Client: A phenylalanine on a loop stands out at this site on cytochrome c from Alphaproteobacteria.

The target sequence is: MPQGFQEPPPRRRVRQAMPYRRLSALIAATTLAACAPGASDYEDPFIATGEVIALSGGQAGPAAACLTCHGIDGEGDGVETPRLAGLDEGYMLKQLNDYGAGLRPHDQMSPIARRLSDADRARVARYYARMPARAAAPAVPARAALIAEGRPIYHQGLPGQVVATCAACHGADGQGVGSANPQLTGQPPAYLAAQLRLWKNRDRRNDPLDAMGAVARPLSDRQIEAVSAYAASLPHPSPE

The starting binder, a 66-residue minibinder, is: MSERERNDRVLQDILMDFIEEAERTGDERMMEAVRRLARRFAHERPEILGSRDDDEMEEVERFINA

Predicted starting complex, target first:
């Protein structure tokens, strides 16, 4: 006969537990009609913004949040983590899709992309595309002699080159052309060089029609460093 | 509640969760990222930091000023 109601659960008793799992549960609670765990983490339209997704890391948690590696302003780290701020929205969306599909394997980005829905990938790509194109300074600035060595490779290519030059596709100022030919200015020179090596070695093969593979394979390691240093040194776009 | 107010509460919870995770792991990159995020909210979006209890606000202030 005794009703034994022990106690209502305490409310705000722990300062230490503000987990994304509780945020995810809170988000799910605001959409209580959702019966299926594992729907998009951010189906609530009041919470599912590009900013929220980029800052939260989704179900992967804060260690996988975009800003943890790419910076709060999407500026990259000046070493191996590229700038996202101001890049072409379609280019970034394609890369997220290719990471998630295993077409561009990467130890960190592949699992992050796999946990994002198609809609969330589009939202974060748009969020970063609308940011001012602010770039972190390179951790190791390239020497002027190396930059000068890269300039003719960028504009003229190698002697006898039959594929398009860097400038023909990415622009004479590295500004990028559409979603297929991303902006190169303000990227870390080490990142650009690493991508060219991945294409040269056939470890990155998500380029349409082998276009970047064909450009990268004839380059020596020195020429990769030089053209990457030159492309990275081109003037950045300014916010107004 | 408006979409902005709901987003502000979510961002507030994200910040506190980031602080906890950064302190737990000691990851210097995550700590730097969270400190920049907290300072950005304090200067540009102070409403995100409002309405927390005094203990949570004191924790954020310690983290920002470290």
């Amino acid at each position: 006969m005794p009703q034994g109601f022990q106690e209502p659960p305490p409310r705000r008793r722990v300062r230490q537990a503000m987990p994304y799992r509780r945020l995810s549960a809170l988000i799910a609670a605001t959409t209580l009609a959702a019966c299926a765990p594992g729907a998009s983490d951010y189906e609530d339209p009041f919470i599912a913004t590009g900013e929220v997704i980029a800052l939260s890391g989704g179900q992967a948690g804060p260690a996988a949040a975009c800003l943890t590696c790419h910076g709060i302003d999407g500026e990259g780290d000046g070493v191996e983590t590229p700038r996202l701020a101001g890049l072409d929205e379609g280019y970034m969306l394609k890369q997220l899709n290719d990471y998630g599909a295993g077409l561009r394997p990467h130890d960190q980005m592949s699992p992050i992309a796999r946990r994002l829905s198609d809609a969330d990938r589009a939202r974060v790509a748009r969020y970063y595309a609308r940011m001012p194109a602010r770039a972190a300074a390179p951790a190791v600035p390239a020497r002027a002699a190396l930059i000068a060595e890269g300039r003719p490779i960028y504009h003229q290519g190698l002697p006898g080159q039959v594929v398009a030059t860097c400038a023909a596709c990415h622009g004479a100022d590295g500004q990028g052309v559409g979603s297929a030919n991303p902006q190169l200015t303000g990227q870390p020179p080490a990142y650009l060089a690493a991508q060219l090596r991945l294409w040269k070695n056939r470890d990155r093969r998500n380029d349409p029609l082998d276009a970047m593979g064909a450009v990268a394979r004839p380059l020596s390691d020195r020429q990769i460093e030089a053209v990457s240093a030159y492309a990275a040194s081109l003037p950045h776009p300014s916010p107004e | 509640m408006s979409e902005r107010e709901r987003n502000d509460r979510v961002l507030q919870d994200i910040l506190m969760d980031f602080i906890e995770e950064a302190e737990r792991t000691g990851d210097e990159r995550m700590m730097e990222a969270v400190r920049r995020l907290a300072r950005r909210f304090a200067h540009e979006r102070p409403e995100i930091l409002g309405s927390r209890d005094d203990d949570e606000m004191e924790e954020v202030e310690r983290f920002i000023n470290a």

How do they meet?

Consultant: All structures and binding effects here are computed, with nothing measured in a laboratory. The binder's first helix runs from that phenylalanine, target Phe46, past Ile47, Val52 and Leu55 to Pro62. Its second helix covers target Leu67 and Ile72 and reaches the acidic Asp73 and Glu75.

Client: Trial 1 is V10N. Binder Val10, in the first helix, rests against target Ile47 and Val52.

Consultant: The prediction is about level, so the start remains the working design. Asn10 only grazes that patch, and the binder shifts, its Glu3 and Arg6 losing their packing against target Phe46. These losses don't explain the even result.

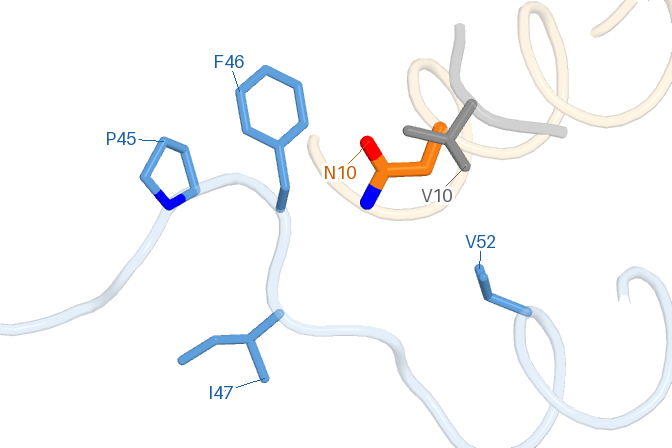
V10N beside target Phe46, Ile47 and Val52, with the old side chain gray, the new one orange and target residues blue. The close-ups each come from a single predicted structure, whose polar contacts are dashed; the description keeps to bonds found in a majority of the models.

Client: Trial 2 is D17Y+R29L+L37R. Binder Asp17 brushes target Pro19 and Pro62. In the second helix, Arg29 meets target Thr68 and Cys69, and Leu37 meets Leu55, Leu67 and Ile72.

Consultant: It comes out behind in the prediction, with no reliable placement. Arginine may put an unwelcome charge into a hydrophobic patch, though the substitutions' effects can't be separated.

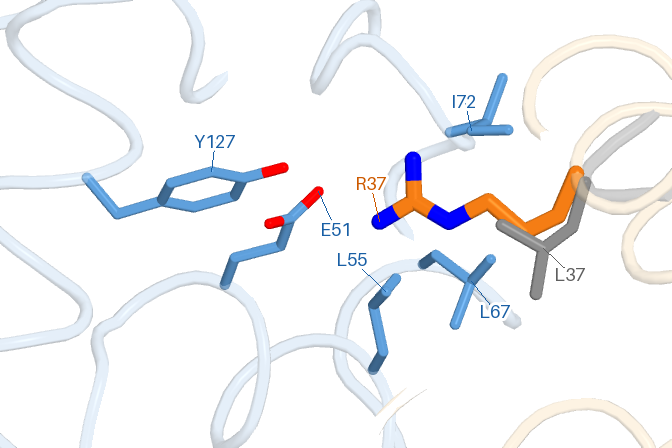
L37R laid onto the earlier pose, near target Leu55, Leu67 and Ile72.

Client: Trial 3 is R62D, at a third-helix arginine with no lasting target contact.

Consultant: Expected affinity is about the same, and the working design stays. The variant's pose is uncertain, so contacts offer no explanation.

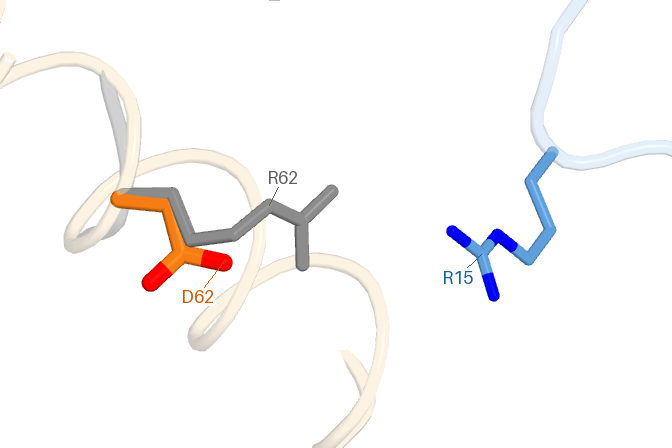
R62D laid onto the earlier pose, with target Arg15.

Client: Trial 4 is F18I+R45E+D55A. Binder Phe18, in the first helix, touches target Pro62, Ala65 and Leu67. Loop residue Arg45 pairs with target Glu51, while third-helix Asp55 has no regular partner.

Consultant: The set is expected to reduce affinity, and no dependable pose emerges. Turning a salt bridge into two facing acids could hurt, as could reshaping position 18.

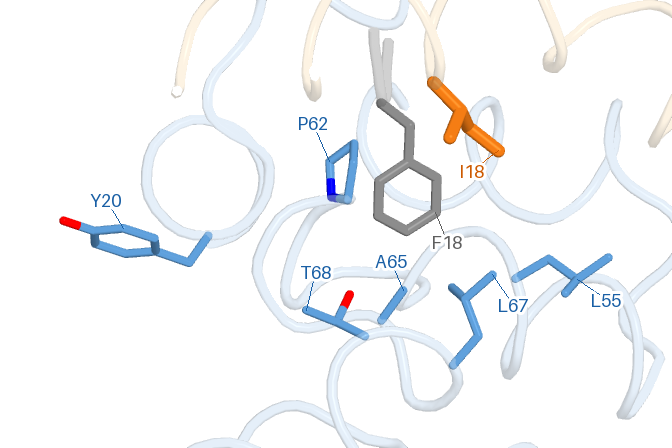
F18I with target Pro62, Ala65 and Leu67.

Client: Trial 5 is R52L, in a binder loop, where the arginine holds no steady contact with the target.

Consultant: This comes out ahead in the prediction and becomes the working design. The binder repositions, but Leu52 finds no consistent partner either, so its contacts don't account for the gain.

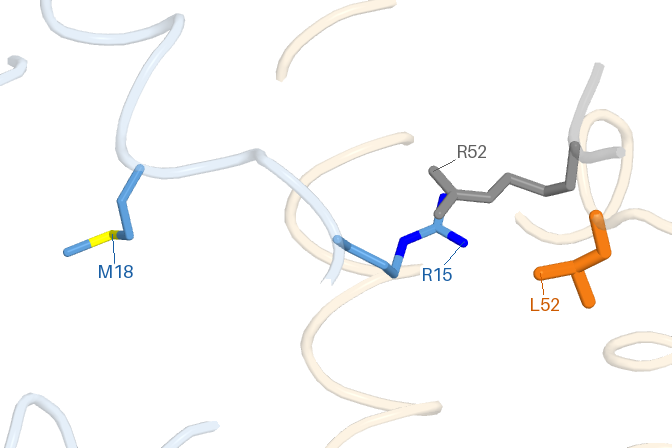
R52L with target Arg15 and Met18.

Client: Trial 6 is L37A+D53E+E56Y. Binder Leu37 covers target Leu55, Leu67 and Ile72, loop residue Asp53 currently has no firm contact, and third-helix Glu56 pairs with target Arg15.

Consultant: It falls far behind in the prediction and cannot be placed with confidence. Alanine probably leaves the hydrophobic patch underfilled, although removing the charge that pairs with Arg15 may also matter.

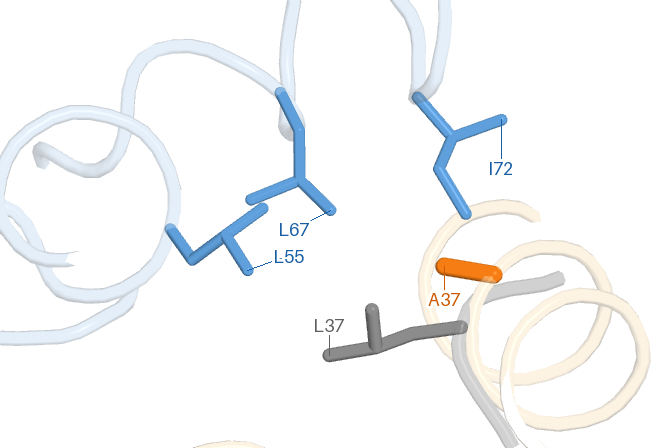
L37A laid onto the earlier pose, with target Leu55, Leu67 and Ile72.

Client: Trial 7 is F18L. The binder's ring now lies against target Pro62 and Leu67.

Consultant: Leucine is expected to enhance affinity and is carried forward. It keeps Pro62. As the pose moves, binder Arg29 trades target Thr68 for a salt bridge with Asp77, Met30 picks up Thr68, and Leu37 releases Ile72. The smaller side chain may let the helices settle differently.

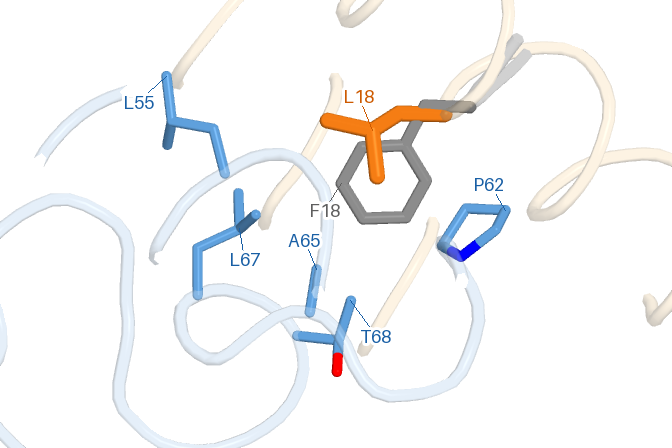
F18L among target Leu55, Pro62 and Leu67.

Client: Trial 8 is L18H, replacing that leucine against target Pro62.

Consultant: The prediction is essentially unchanged, so leucine stays. His18 hydrogen-bonds to the backbone of target Leu55 and touches Pro62 and Leu67. In the shifted pose, binder Leu37 regains Ile72 while Met30 loses Thr68. The hydrogen bond may just repay the cost of burying a polar ring.

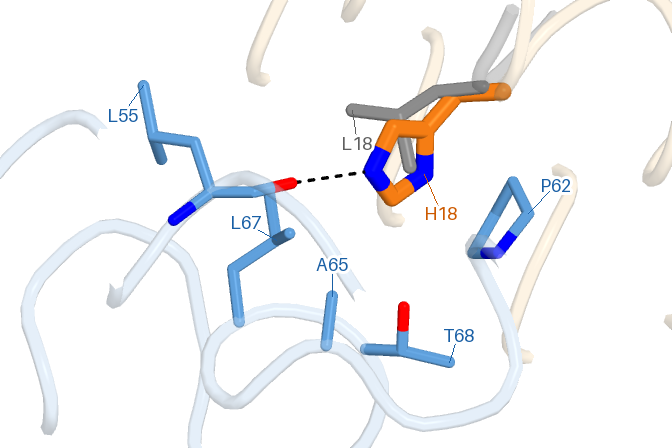
L18H with target Leu55, Pro62 and Leu67.

Client: Trial 9 is E3K. Binder Glu3, early in the first helix, only skims target Phe46.

Consultant: It is roughly a tie in the prediction and isn't kept. Lys3 leans on Phe46, and a shift pairs binder Asp13 with target Arg22. Added contacts need not improve modelled affinity.

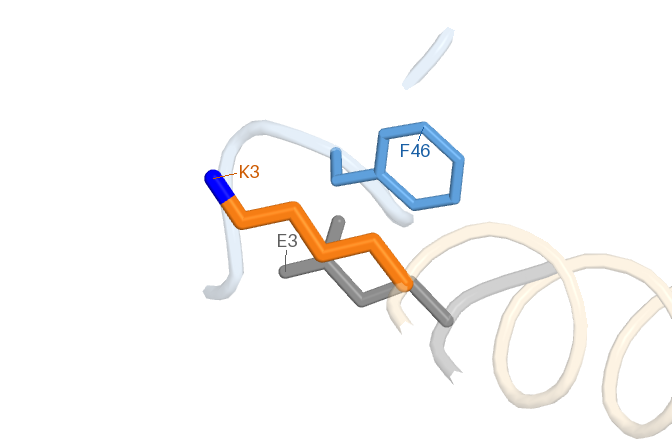
E3K beside target Phe46.

Client: Trial 10 is R6S+R29W+A33K. Binder Arg6 pairs with target Asp44, while Arg29 pairs with Asp77 and hydrogen-bonds to the Cys69 backbone. Second-helix Ala33 lightly touches target Leu67 and Ile72.

Consultant: These are expected to reduce affinity sharply, and the pose is unresolved. Losing the salt bridges and crowding lysine against hydrophobic residues are both plausible causes.

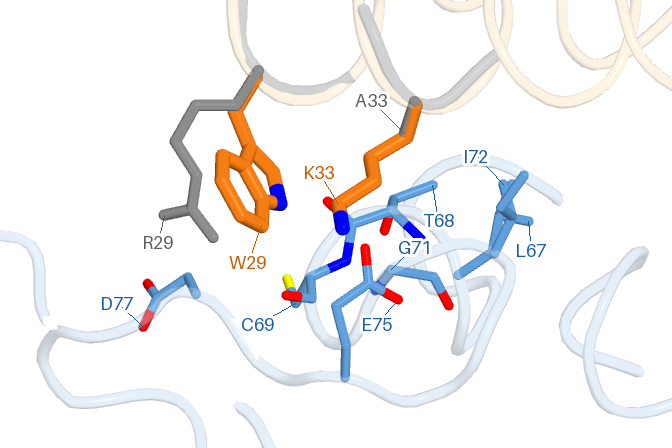
R29W+A33K laid onto the earlier pose, near target Leu67, Cys69, Ile72 and Asp77.

Client: Trial 11 is L18I, again at the binder leucine touching target Pro62.

Consultant: Isoleucine comes out behind in the prediction. It still touches Pro62, so the contacts don't show why. Its branch next to the backbone may suit this helical position less well than leucine or histidine, which branch farther out.

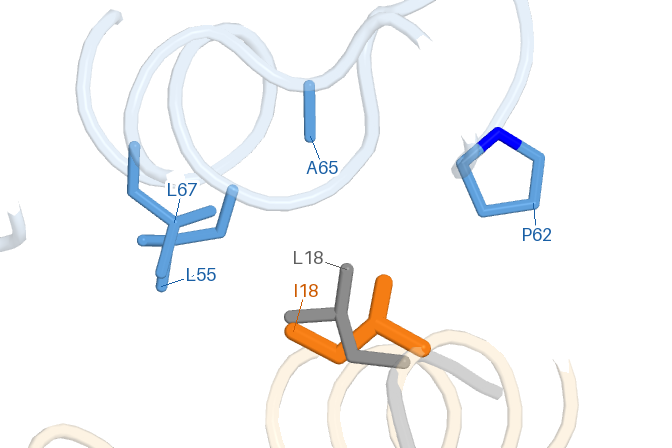
L18I with target Leu55, Pro62 and Leu67.

Client: Trial 12 is D17E. This first-helix aspartate has no stable target contact at present.

Consultant: Predicted affinity holds about steady, and aspartate remains. The pose shifts and Glu17 just reaches target Tyr42, probably too lightly to matter.

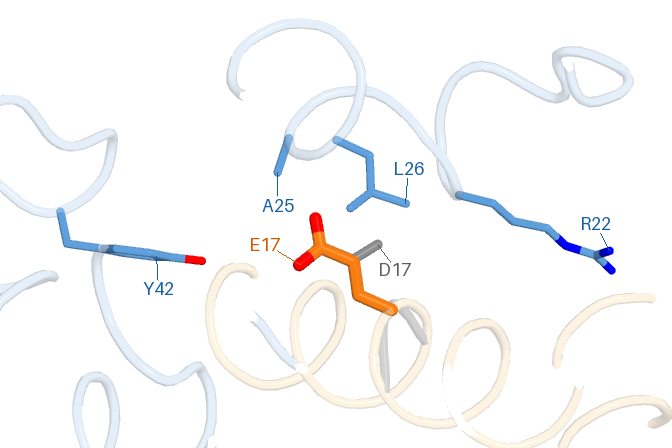
D17E with the old binder laid onto the new pose, near target Arg22 and Tyr42.

Client: Trial 13 is E3R+R4K+N7L, all in the first helix. Binder Glu3 grazes target Phe46, Arg4 has no regular partner, and Asn7 brushes target Val52.

Consultant: The combination comes out ahead in the prediction and is the new working design. Arg3 lies against target Phe46 and Leu7 against Ile47. The binder shifts, adding contacts from its Arg6 to Ile47, Val10 to Asp41 and Leu11 to Val52. Better hydrophobic coverage is a likely reason, but no single substitution can take the credit.

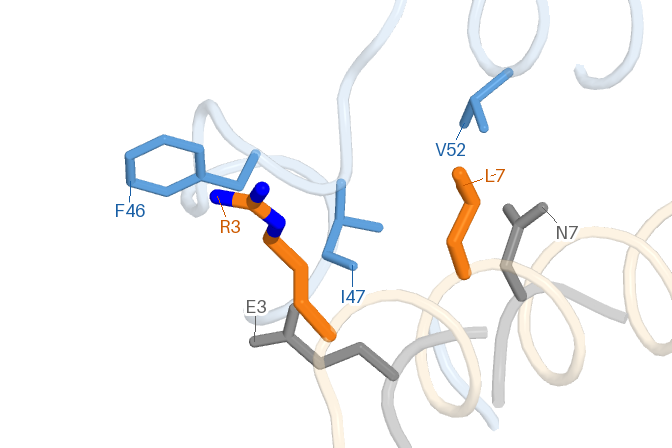
E3R+N7L with target Phe46, Ile47 and Val52.

Client: Trial 14 is L37I+E56D+E59D. Binder Leu37 sits on target Leu55 and Leu67, and neither third-helix glutamate now has a lasting contact.

Consultant: This is expected to reduce affinity. Ile37 keeps Leu67 but loses Leu55, suggesting that shape matters as well as hydrophobicity. The aspartates might also destabilize their helix.

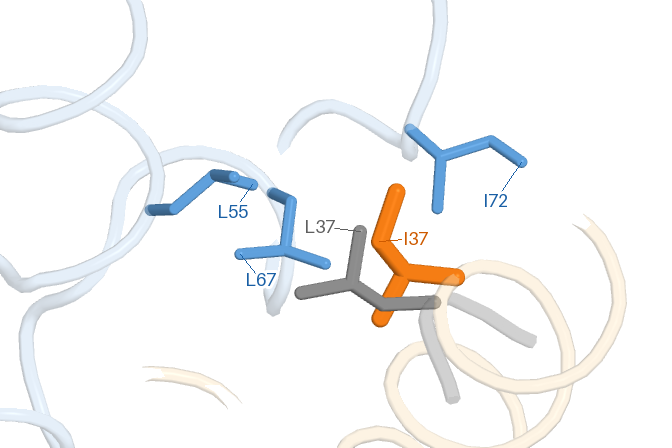
L37I with target Leu55, Leu67 and Ile72.

Client: Trial 15 is R24L+L37R+E56R. Binder Leu37 has those same partners, while first-helix Arg24 and third-helix Glu56 lack steady ones.

Consultant: The prediction puts it far behind, without a trustworthy pose. A charge facing the target's leucines is again a suspect, though the accompanying substitutions may contribute.

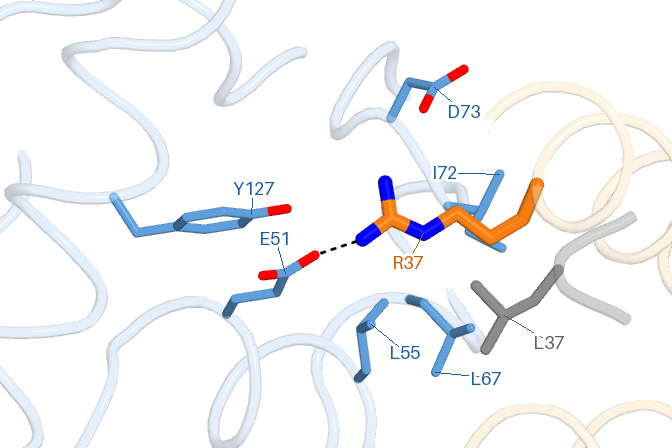
L37R with target Glu51, Leu55, Leu67 and Ile72.

Client: Trial 16 is E21W. Binder Glu21, late in the first helix, contacts target Pro62 and Ala63.

Consultant: Tryptophan comes out behind in the prediction. It meets the same residues in a shifted pose, which leaves the cause unclear. Its bulk may fit poorly against this loop.

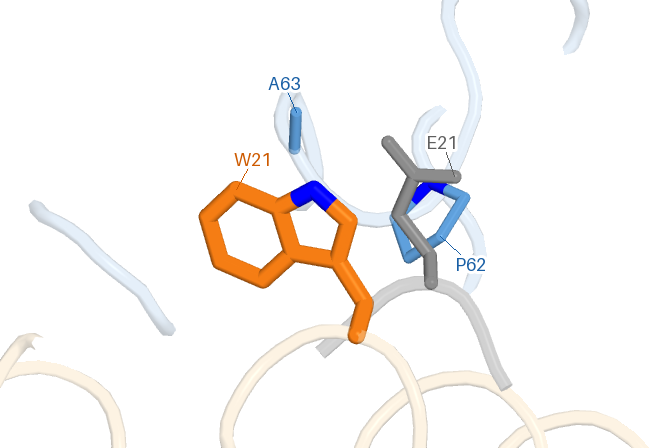
E21W beside target Pro62 and Ala63.

Client: Trial 17 is D17L. Binder Asp17 now makes glancing contact with target Arg15 and Pro62.

Consultant: The substitution is expected to reduce affinity. Leu17 settles on Pro62, but the binder moves and its Leu18 loses target Leu67, which it touches in the working design. The new contact may come at the expense of a more useful one.

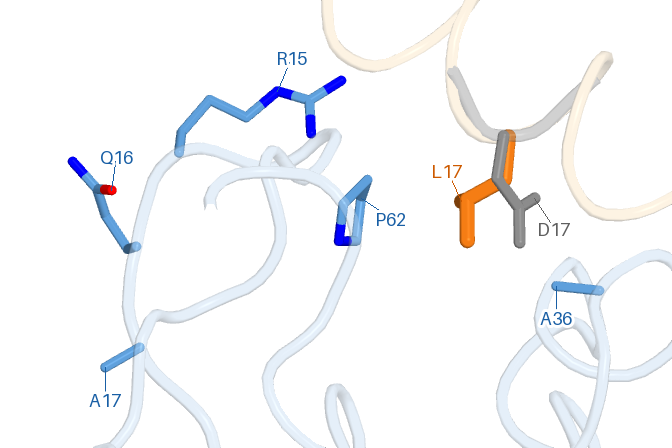
D17L with target Arg15 and Pro62.

Client: Which design is best overall?

Consultant: The one carrying E3R+R4K+N7L+F18L+R52L, which comes out far ahead of the start in the prediction and has a confidently modelled interface.

Its sequence is: MSRKERLDRVLQDILMDLIEEAERTGDERMMEAVRRLARRFAHERPEILGSLDDDEMEEVERFINA

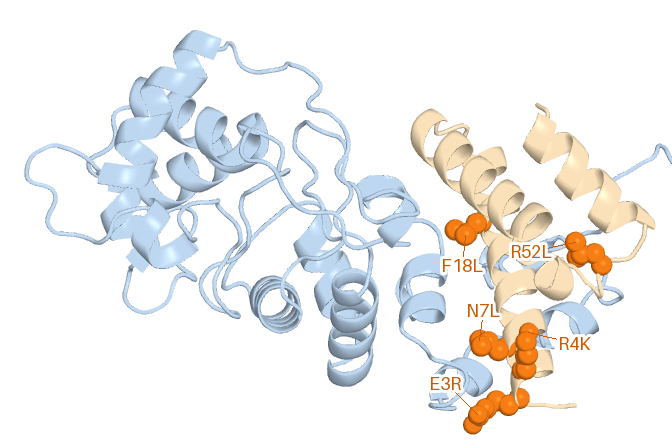
The whole final complex, with the target pale blue, the binder pale orange and side chains that differ from the start as orange spheres.

Client: So what does this target want from a binder?

Consultant: The predictions favor a hydrophobic stripe along the binder's first helix. Leu7, Val10, Leu11 and Ile14 together cover target Ile47, Val52 and Leu55, with Arg3 lying against Phe46. At binder position 18, facing target Pro62 and Leu67, leucine is preferred to phenylalanine or isoleucine, and histidine does about as well as leucine. On the second helix, Met30 meets target Thr68 and Leu37 covers Leu55 and Leu67. Every variant replacing Leu37 falls behind, though always with other substitutions present.

Around that core, the favored design sets arginines against the target's acids: Arg6 with Asp41 and Asp44, Arg36 with Asp73 and Glu75, Arg40 with Asp73, and Arg45 with Glu51. The predictions argue against tryptophan at binder position 21 and leucine at 17 and, less directly, against removing those positive charges or putting a charged, small or differently branched side chain at 37.